# Interface replacements in an antibody Fv against an archaeal DUF35 protein

The starting design was an antibody Fv, modelled against the strands and loops of an archaeal DUF35 domain-containing protein. All structures and outcomes were computed, not measured.

Target sequence: MSGLPVIKSRKLEITYNIPISKTVRFWEGLKEGKILATRCRNCGKLHFPPAADCSQCYSSDMEWVELSGEGRLVTYTHVIVRPKSFQEEQPYTVGIAELKEGVKVLAWLTDVKRKDIKIGMELKMVPKQLPDGRIAYVFKPLTTRE

Starting design: VH: EVQLVESGGGLVQPKGSLKLSCAASGFTFSDDIMNWVRQAPGKGLEWVARIMDKDNGYVTYYADSVKDRFTISRDDSQSMLYLQMNNLKTEDTAMYYCVRLKGFYWGQGTSVTVSS VL: DIQMTQSPASLSASVGETVTITCRASGNIKKSLAWFQQKQGKSPQLLVYNADNLADGVPSRFSGSGSGTQYSLKINSLQPEDFGSYYCQHMTAESMTFGGGTKLEIK

Backbone model:
Amino acid sequence: MSGLPVIKSRKLEITYNIPISKTVRFWEGLKEGKILATRCRNCGKLHFPPAADCSQCYSSDMEWVELSGEGRLVTYTHVIVRPKSFQEEQPYTVGIAELKEGVKVLAWLTDVKRKDIKIGMELKMVPKQLPDGRIAYVFKPLTTRE
Amino acid sequence: EVQLVESGGGLVQPKGSLKLSCAASGFTFSDDIMNWVRQAPGKGLEWVARIMDKDNGYVTYYADSVKDRFTISRDDSQSMLYLQMNNLKTEDTAMYYCVRLKGFYWGQGTSVTVSS
Amino acid sequence: DIQMTQSPASLSASVGETVTITCRASGNIKKSLAWFQQKQGKSPQLLVYNADNLADGVPSRFSGSGSGTQYSLKINSLQPEDFGSYYCQHMTAESMTFGGGTKLEIK
């Protein structure tokens, strides 16, 4: 029984100017029901979240590729102390899955009861529209039939 | 600190087989893309094979000159890279280098001579 | 596939001189080019990556430049330890290609 270590601090508000031209394709893909990543044309390294520059060879020559979204749960934790933006929700589960493509992804686990969560369970990564209109991605159990 | 040590080279007859090894230390081997590069005596460098890291599914790639004869593999638990060489030809005679793609670290090489 | 043409194949120069080695690609390689030095009897060592980034520990007398299909390695004020062979290298997700090499000899 372990949770993420948390150190509470006072609120910090930061405004960033994020170059949308480098990452806008990812968010447009989510709206289309696609999970996109970037792959380095120089060495082949796949990146998720998408990156503008390769972590292996530092090239900026990156191509967009679609992920299957299918994978297996590697680890998870139940979050008891939540960021302010999530305080209206019940405690939730955050998991790391390894996708078929080999990349590891961090996201909420949804559509599964706490007692039914098992390391190694098959997951599908899906886009989800949040109540505030933003789009994100979550994991749900991979089920082709009951 | 990064160290790559190749072994397993030697003299072998044409159509023979040989397995090269590369022992890695000083970095997290499972995070890195690895390659074999060779150099025939008095000649330039020639890429042989690539194996992707754990997070990219260990996908492999080969030069056309060795495809279907050579197999690159790795054992991340032992920090070892391998090159299984089958159906060897005299033109495979070379110094074989283990290469870590990140930072382009090279081992000292192991010599393979294919001669009757 | 991209072909790499490196020139000259050999070069004689004196200590203190400045030399330039060139590498031409058969198509646009978008600065996906590295330079390596190989001293006699030793394995290659990285000098420059992504066309113009100097690798850690490499003296500032080395520099890379170029874009598109044309790339150069410049060595200012040659030192005795700079003699040896030099190679350019381009790679893709599925392959690597080396130039033919330049042997730099003391005059």
């Amino acid at each position: 029984m372990s949770g993420l270590p948390v150190i509470k601090s006072r609120k910090l508000e930061i405004t960033y100017n994020i170059p949308i031209s480098k990452t806008v394709r990812f968010w447009e893909g989510l709206k289309e029901g696609k999970i996109l990543a970037t792959r380095c044309r120089n060495c082949g390294k796949l990146h998720f979240p998408p990156a503008a520059d390769c972590s292996q060879c530092y090239s900026s020559d990156m191509e967009w590729v679609e992920l299957s979204g299918e994978g297996r749960l590697v680890t998870y934790t139940h979050v008891i102390v939540r960021p302010k933006s999530f305080q209206e929700e019940q405690p939730y589960t955050v998991g790391i899955a390894e996708l078929k493509e080999g990349v590891k992804v961090l996201a909420w686990l949804t559509d599964v009861k706490r007692k039914d969560i098992k390391i190694g369970m098959e997951l599908k990564m899906v886009p989800k529209q949040l109540p505030d209109g933003r789009i994100a991605y979550v994991f749900k159990p991979l089920t082709t039939r009951e | 600190e990064v160290q790559l040590v190749e072994s397993g080279g030697g003299l072998v007859q044409p159509k023979g087989s040989l397995k090269l090894s590369c022992a890695a230390s000083g970095f997290t081997f499972s995070d890195d893309i690895m390659n074999w590069v060779r150099q025939a005596p008095g000649k330039g460098l020639e890429w042989v094979a690539r194996i992707m890291d754990k997070d990219n599914g260990y996908v492999t790639y080969y030069a056309d000159s060795v495809k279907d004869r050579f197999t690159i593999s790795r054992d991340d638990s032992q920090s070892m890279l391998y090159l299984q060489m089958n159906n060897l030809k005299t033109e495979d005679t070379a110094m074989y280098y283990c290469v870590r793609l990140k930072g382009f670290y090279w081992g000292q090489g192991t010599s393979v001579t294919v001669s009757s | 596939d991209i072909q790499m043409t490196q020139s000259p194949a050999s070069l004689s120069a004196s200590v203190g001189e400045t030399v330039t080695i060139t590498c031409r690609a058969s198509g646009n390689i978008k600065k996906s080019l590295a330079w390596f030095q190989q001293k006699q009897g030793k394995s290659p060592q990285l000098l420059v990556y992504n066309a113009d980034n100097l690798a850690d520990g490499v003296p500032s007398r080395f520099s890379g430049s170029g874009s598109g299909t044309q790339y150069s390695l410049k060595i200012n004020s040659l030192q005795p330890e700079d003699f040896g062979s030099y190679y350019c290298q381009h790679m893709t997700a599925e392959s690597m290609t080396f130039g033919g090499g330049t042997k730099l000899e003391i005059k």

Binder residues carry H: (heavy) or L: (light), and target residues have no prefix. Numbering runs sequentially along each chain, without an antibody scheme.

CDR-H2 lay along the target's strands, where H:Met52 rested on Gly44, H:Asp53 formed a salt bridge with Lys45, and H:Asp55 and H:Asn56 hydrogen-bonded to the backbones of Val103 and Leu46. H:Ile33 and H:Leu101 covered the loop residues Cys43 and Gln56, while L:Met91 lay against Asn42 and Cys57.

## Mutant 1

H:M52Q + H:D53Q + L:A93E was strongly disfavored by the calculation. The original residues had supplied packing on Gly44, the Lys45 salt bridge and a backbone bond to Arg41. The mutant could not be placed reliably. Losing the charge opposite Lys45 was one plausible cause.

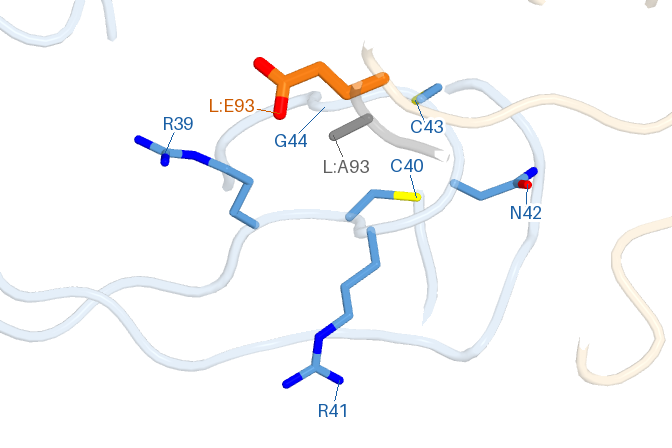
L:A93E near Arg41 and Asn42, with the old side chain gray, the new one orange and target residues blue. The close-ups each come from a single predicted structure, whose polar contacts are dashed; only those that persist from model to model count as bonds in the text.

## Mutant 2

With H:D55Y + L:A93D, predicted affinity fell sharply. Both positions had made backbone hydrogen bonds, to Val103 and Arg41 respectively. Added bulk or charge may have disturbed these close approaches, but no dependable complex emerged to show how.

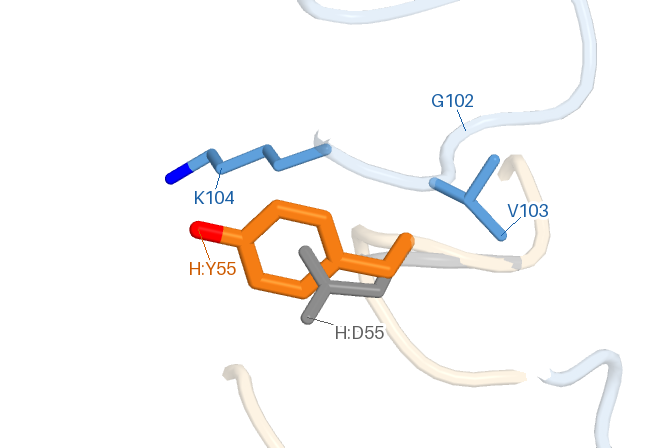
H:D55Y, laid onto the earlier pose, beside Gly102, Val103 and Lys104.

## Mutant 3

H:M52Y + H:N56Q + H:G57S was expected to hurt badly. All three replacements enlarged residues lying near Gly44, Leu46 or Glu101, and the binding position became uncertain. Crowding of CDR-H2 was a possible explanation.

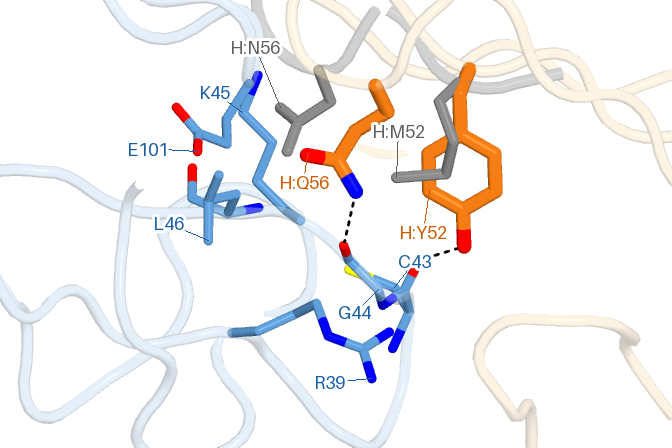
H:N56Q and H:M52Y near Gly44, Lys45 and Leu46.

## Mutant 4

Predicted affinity rose with H:D32L + H:K54R, which became the working design. H:Leu32 only grazed Gln56, giving up the aspartate's hydrogen bond, and H:Arg54 kept a positive charge near Lys104. Neither change obviously explained the gain, although H:Asn56 acquired a bond to the Gly44 backbone.

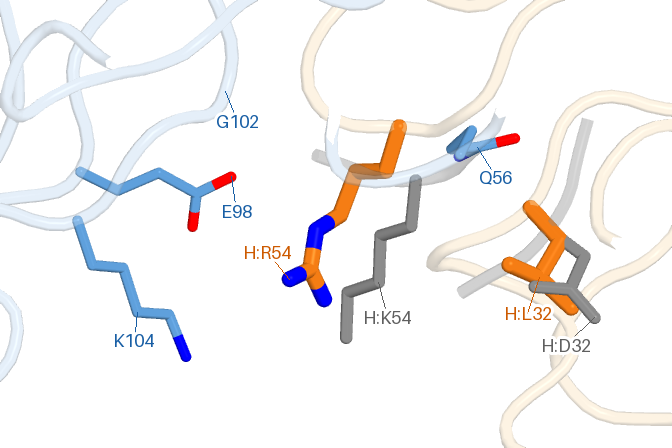
H:K54R and H:D32L with Lys104 and Gln56.

## Mutant 5

The calculation favored H:N56S + H:K102R, and both were carried forward. The smaller serine kept the bond to the Leu46 backbone while shedding the asparagine's other contacts. Arginine still lay against Gln56, and its longer side chain also hydrogen-bonded to Tyr58. Elsewhere, H:Tyr61 gained a bond to Arg39. Either replacement could have been responsible.

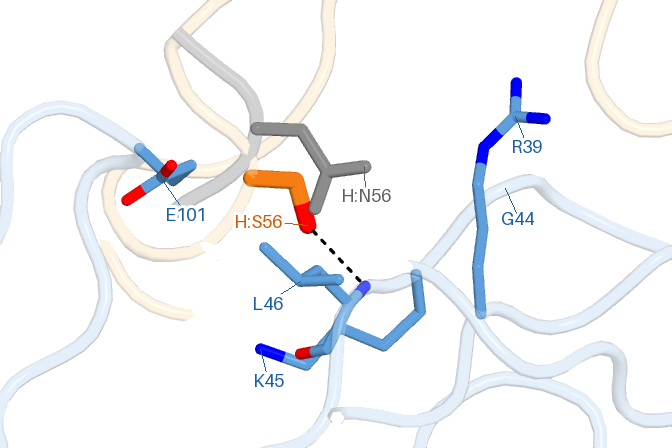
H:N56S beside Gly44, Lys45 and Leu46.

## Mutant 6

H:L32E + H:L101I left predicted affinity about level and was not kept. Glutamate, like leucine, scarcely reached Gln56, while the β-branched isoleucine loosened the packing on Cys43 and Gln56. H:Arg102 switched its bond from Tyr58 to the Ser55 backbone, and H:Asp55 lost a salt bridge with Lys45.

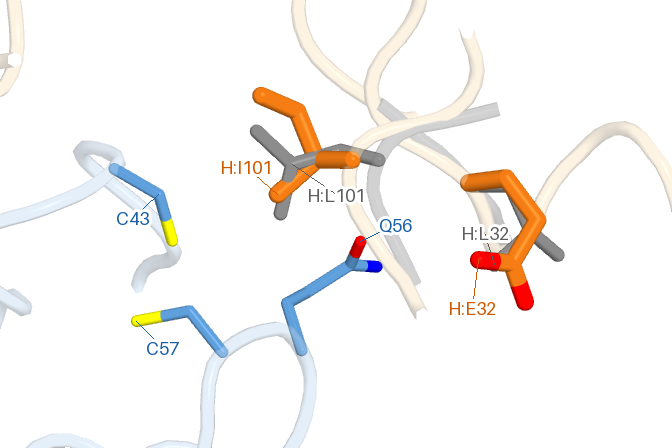
H:L101I and H:L32E around Cys43, Gln56 and Cys57.

## Mutant 7

H:L32E + H:M52L + H:Y58G was expected to help and became the working design. H:Leu52 preserved the packing on Gly44, H:Glu32 stayed peripheral, and position H:58 had no steady contact before or after. H:Asp55 exchanged Lys45 for Lys104 as its salt-bridge partner, H:Arg102 traded Tyr58 for the Ser55 backbone, and H:Tyr61 released Arg39. Glycine may have let CDR-H2 settle differently, but its effect was not isolated.

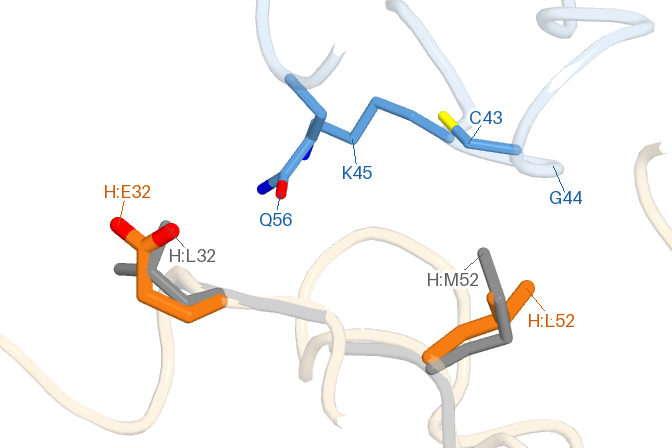
H:M52L and H:L32E with Gly44 and Gln56.

## Mutant 8

Predicted affinity fell with H:R50Q + H:G57A. Locally, both gained contacts: glutamine bonded to the Cys43 backbone, and alanine added packing on Glu101 while keeping glycine's backbone bond to it. However, H:Asp55 lost its Lys104 salt bridge and H:Leu101 its packing on Gln56 and Cys57, which perhaps outweighed those gains.

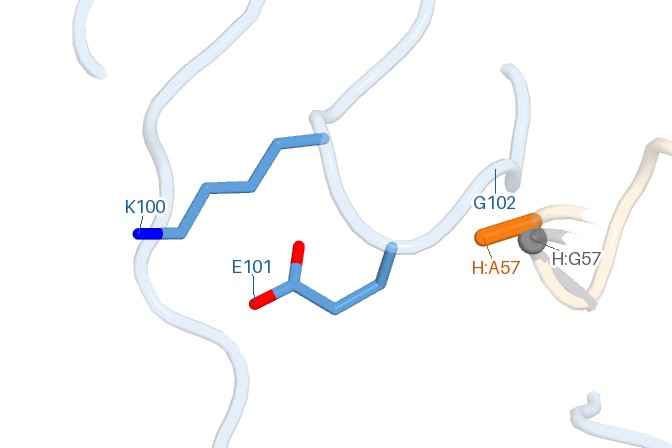
H:G57A beside Lys100, Glu101 and Gly102.

## Mutant 9

H:D55F + H:S56G + H:L101F was heavily disfavored. It removed the charge facing Lys104 and the serine hydroxyl facing Leu46, and put a bulky ring where leucine had fitted against Cys43, Gln56 and Cys57. Without a trustworthy model of the complex, the cause remained open.

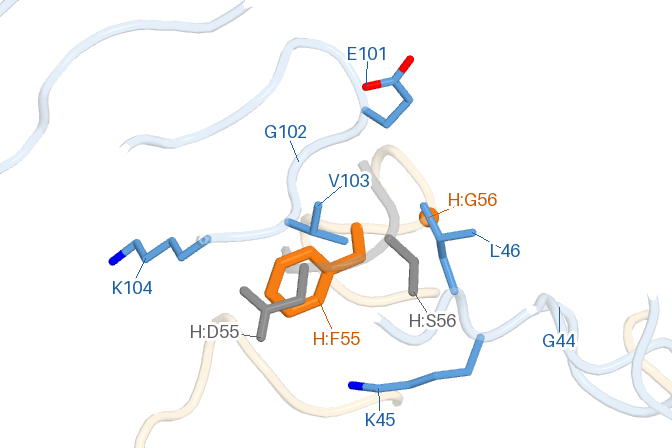
H:D55F and H:S56G near Leu46, Val103 and Lys104.

## Mutant 10

H:I33S + L:K30D lowered predicted affinity steeply. Serine kept the backbone bond to Gln56 and added another, but gave up isoleucine's packing on Cys43, Lys45 and Gln56. Packing by H:Asp53 and H:Leu101 also diminished. On the light chain, aspartate put a negative charge beside Asp61, which lysine had only brushed. Lost nonpolar contact and repulsion may both have contributed.

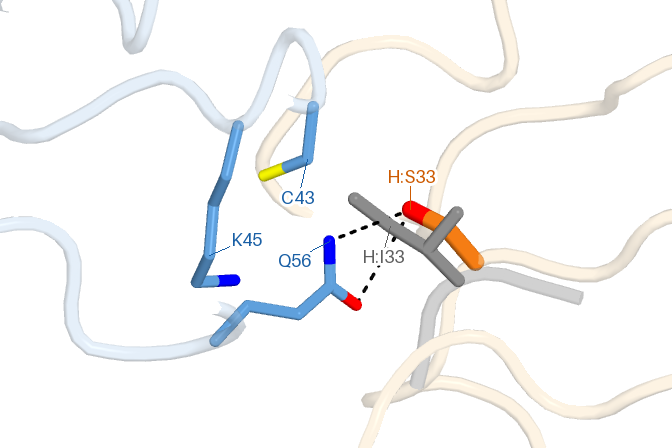
H:I33S among Cys43, Lys45 and Gln56.

## Mutant 11

The calculation strongly disfavored H:D55E + H:G57V + L:Y49D. Glutamate kept the Val103 bond but paired with Lys45 instead of Lys104, and the light-chain framework lost a faint contact with Tyr58. Valine lay against Glu101 without glycine's backbone bond. Together with mutant 8, this suggested that a side chain at H:57 was unwelcome.

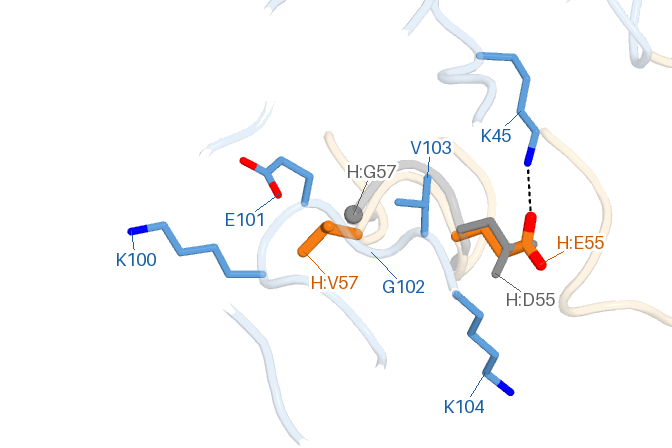
H:D55E and H:G57V with Lys45, Glu101 and Lys104.

## Mutant 12

H:S56D + H:R102E was expected to hurt severely. Serine and arginine had bonded to the backbones of Leu46 and Ser55. Carboxylates cannot donate hydrogen bonds to backbone carbonyls, which might explain why the mutant found no convincing position.

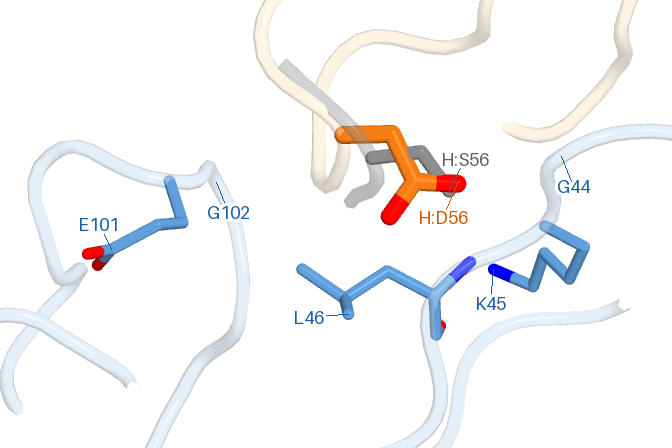
H:S56D, laid onto the earlier pose, near Leu46 and Glu101.

## Mutant 13

A large fall in predicted affinity followed H:D53L + H:R102K, and the placement became unreliable. Leucine could not replace the salt bridge to Lys45, and lysine may have forfeited arginine's bond to Ser55. Because earlier designs had accommodated H:Lys102, the loss of H:Asp53 was the likelier cause.

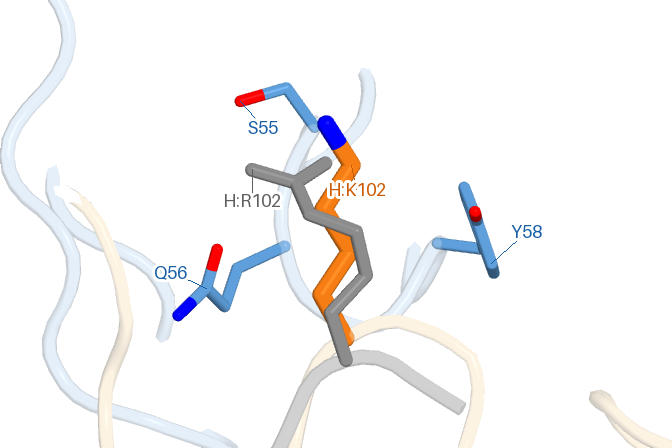
H:R102K beside Ser55, Gln56 and Tyr58.

## Mutant 14

H:L52H + L:A93M was strongly disfavored by the calculation. Histidine stayed on Gly44 and added a bond to the Cys43 backbone. Methionine kept the Arg41 bond, leaned on Arg39 and, like L:Thr92, gained a backbone bond with Asn42. These richer contacts did not explain the result.

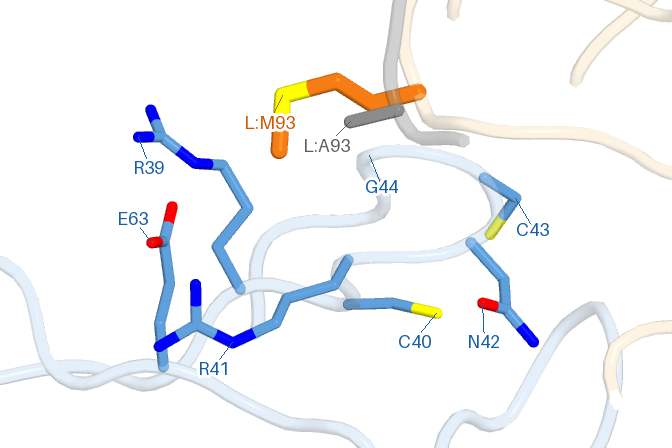
L:A93M near Arg39, Arg41 and Asn42.

## Mutant 15

Predicted affinity dropped far with H:D53N + H:S56D + H:R102L. The replacements neutralized the partner of Lys45 and removed the side-chain donors facing Leu46 and Ser55. No reliable arrangement was found, as in mutants 12 and 13, which had altered the same positions.

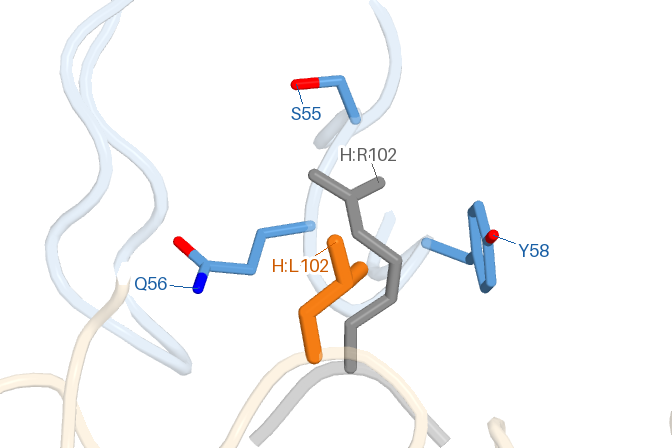
H:R102L with Ser55, Gln56 and Tyr58.

## Mutant 16

H:R54K + H:D55Y + H:L101M was roughly neutral in the calculation, so the working design stood. Tyrosine kept the Val103 backbone bond and replaced the Lys104 salt bridge with packing. H:Lys54 no longer sat close to that like charge, and methionine packed only on Cys43. Gains and losses may have cancelled. The tolerance of tyrosine here cast suspicion on L:A93D in mutant 2, though the backgrounds differed.

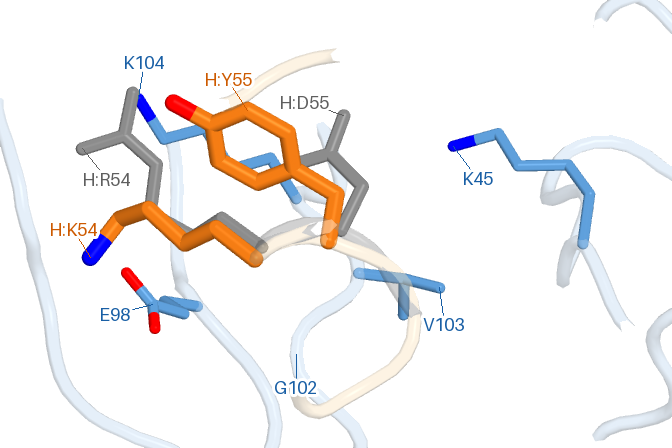
H:D55Y and H:R54K near Glu98, Val103 and Lys104.

## Mutant 17

H:D53R + H:S56Y was expected to hurt greatly. The Fv adopted a different pose, in which these positions left Lys45 and Leu46. Both new residues engaged the target's Asp53, and the tyrosine also lay against Tyr58. A reversed charge opposite Lys45 and extra bulk at Leu46 probably made the original pose unfavorable.

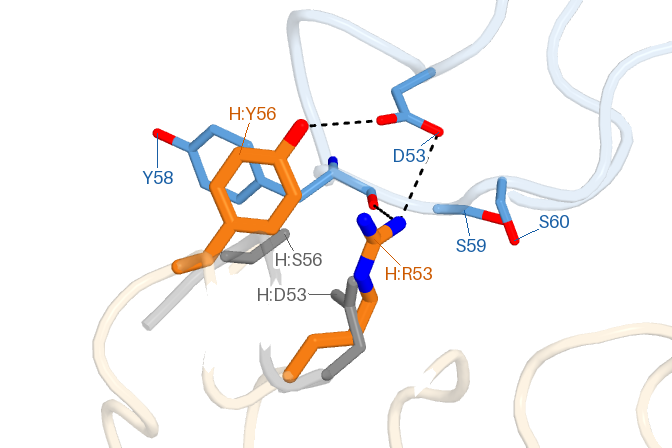
H:S56Y and H:D53R near the target's Asp53 and Tyr58, with the old binder laid onto the new pose.

## The final design and the target's preferences

Mutant 7 was the best design overall, with predicted binding far better than the start. It carried H:D32E + H:M52L + H:K54R + H:N56S + H:Y58G + H:K102R, and its interface was modelled with confidence.

Final design: VH: EVQLVESGGGLVQPKGSLKLSCAASGFTFSDEIMNWVRQAPGKGLEWVARILDRDSGGVTYYADSVKDRFTISRDDSQSMLYLQMNNLKTEDTAMYYCVRLRGFYWGQGTSVTVSS VL: DIQMTQSPASLSASVGETVTITCRASGNIKKSLAWFQQKQGKSPQLLVYNADNLADGVPSRFSGSGSGTQYSLKINSLQPEDFGSYYCQHMTAESMTFGGGTKLEIK

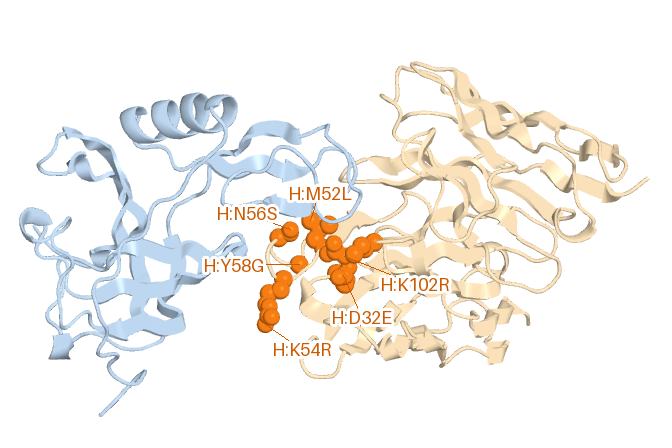
The final complex, with the target pale blue, the binder pale orange and side chains that differ from the start as orange spheres.

Because replacements always came in groups, the preferences of single positions were inferred. Along the strands, the predictions favored a compact CDR-H2: an aliphatic residue at H:52 over Gly44, aspartate at H:53 opposite Lys45, a small hydrogen-bond donor at H:56 for Leu46, and glycine at H:57 beside Glu101. Position H:55 bonded to Val103 through its backbone and could meet Lys104 with aspartate or, in one setting, tyrosine.

Over the loops, they favored aliphatic side chains at H:33 and H:101 against Cys43 and Gln56, with some latitude at H:101, and arginine at H:102. The light chain was best as it began, with L:Ser32, L:Asn50 and L:Met91 holding Asn42 and Cys57, and the small L:Ala93 beside Arg41.

The calculation disfavored combinations that removed H:Asp53, put rings at H:52, enlarged H:57 or L:93, or placed acids at H:56, H:102 or L:30. Extra contacts alone were no assurance of higher predicted affinity.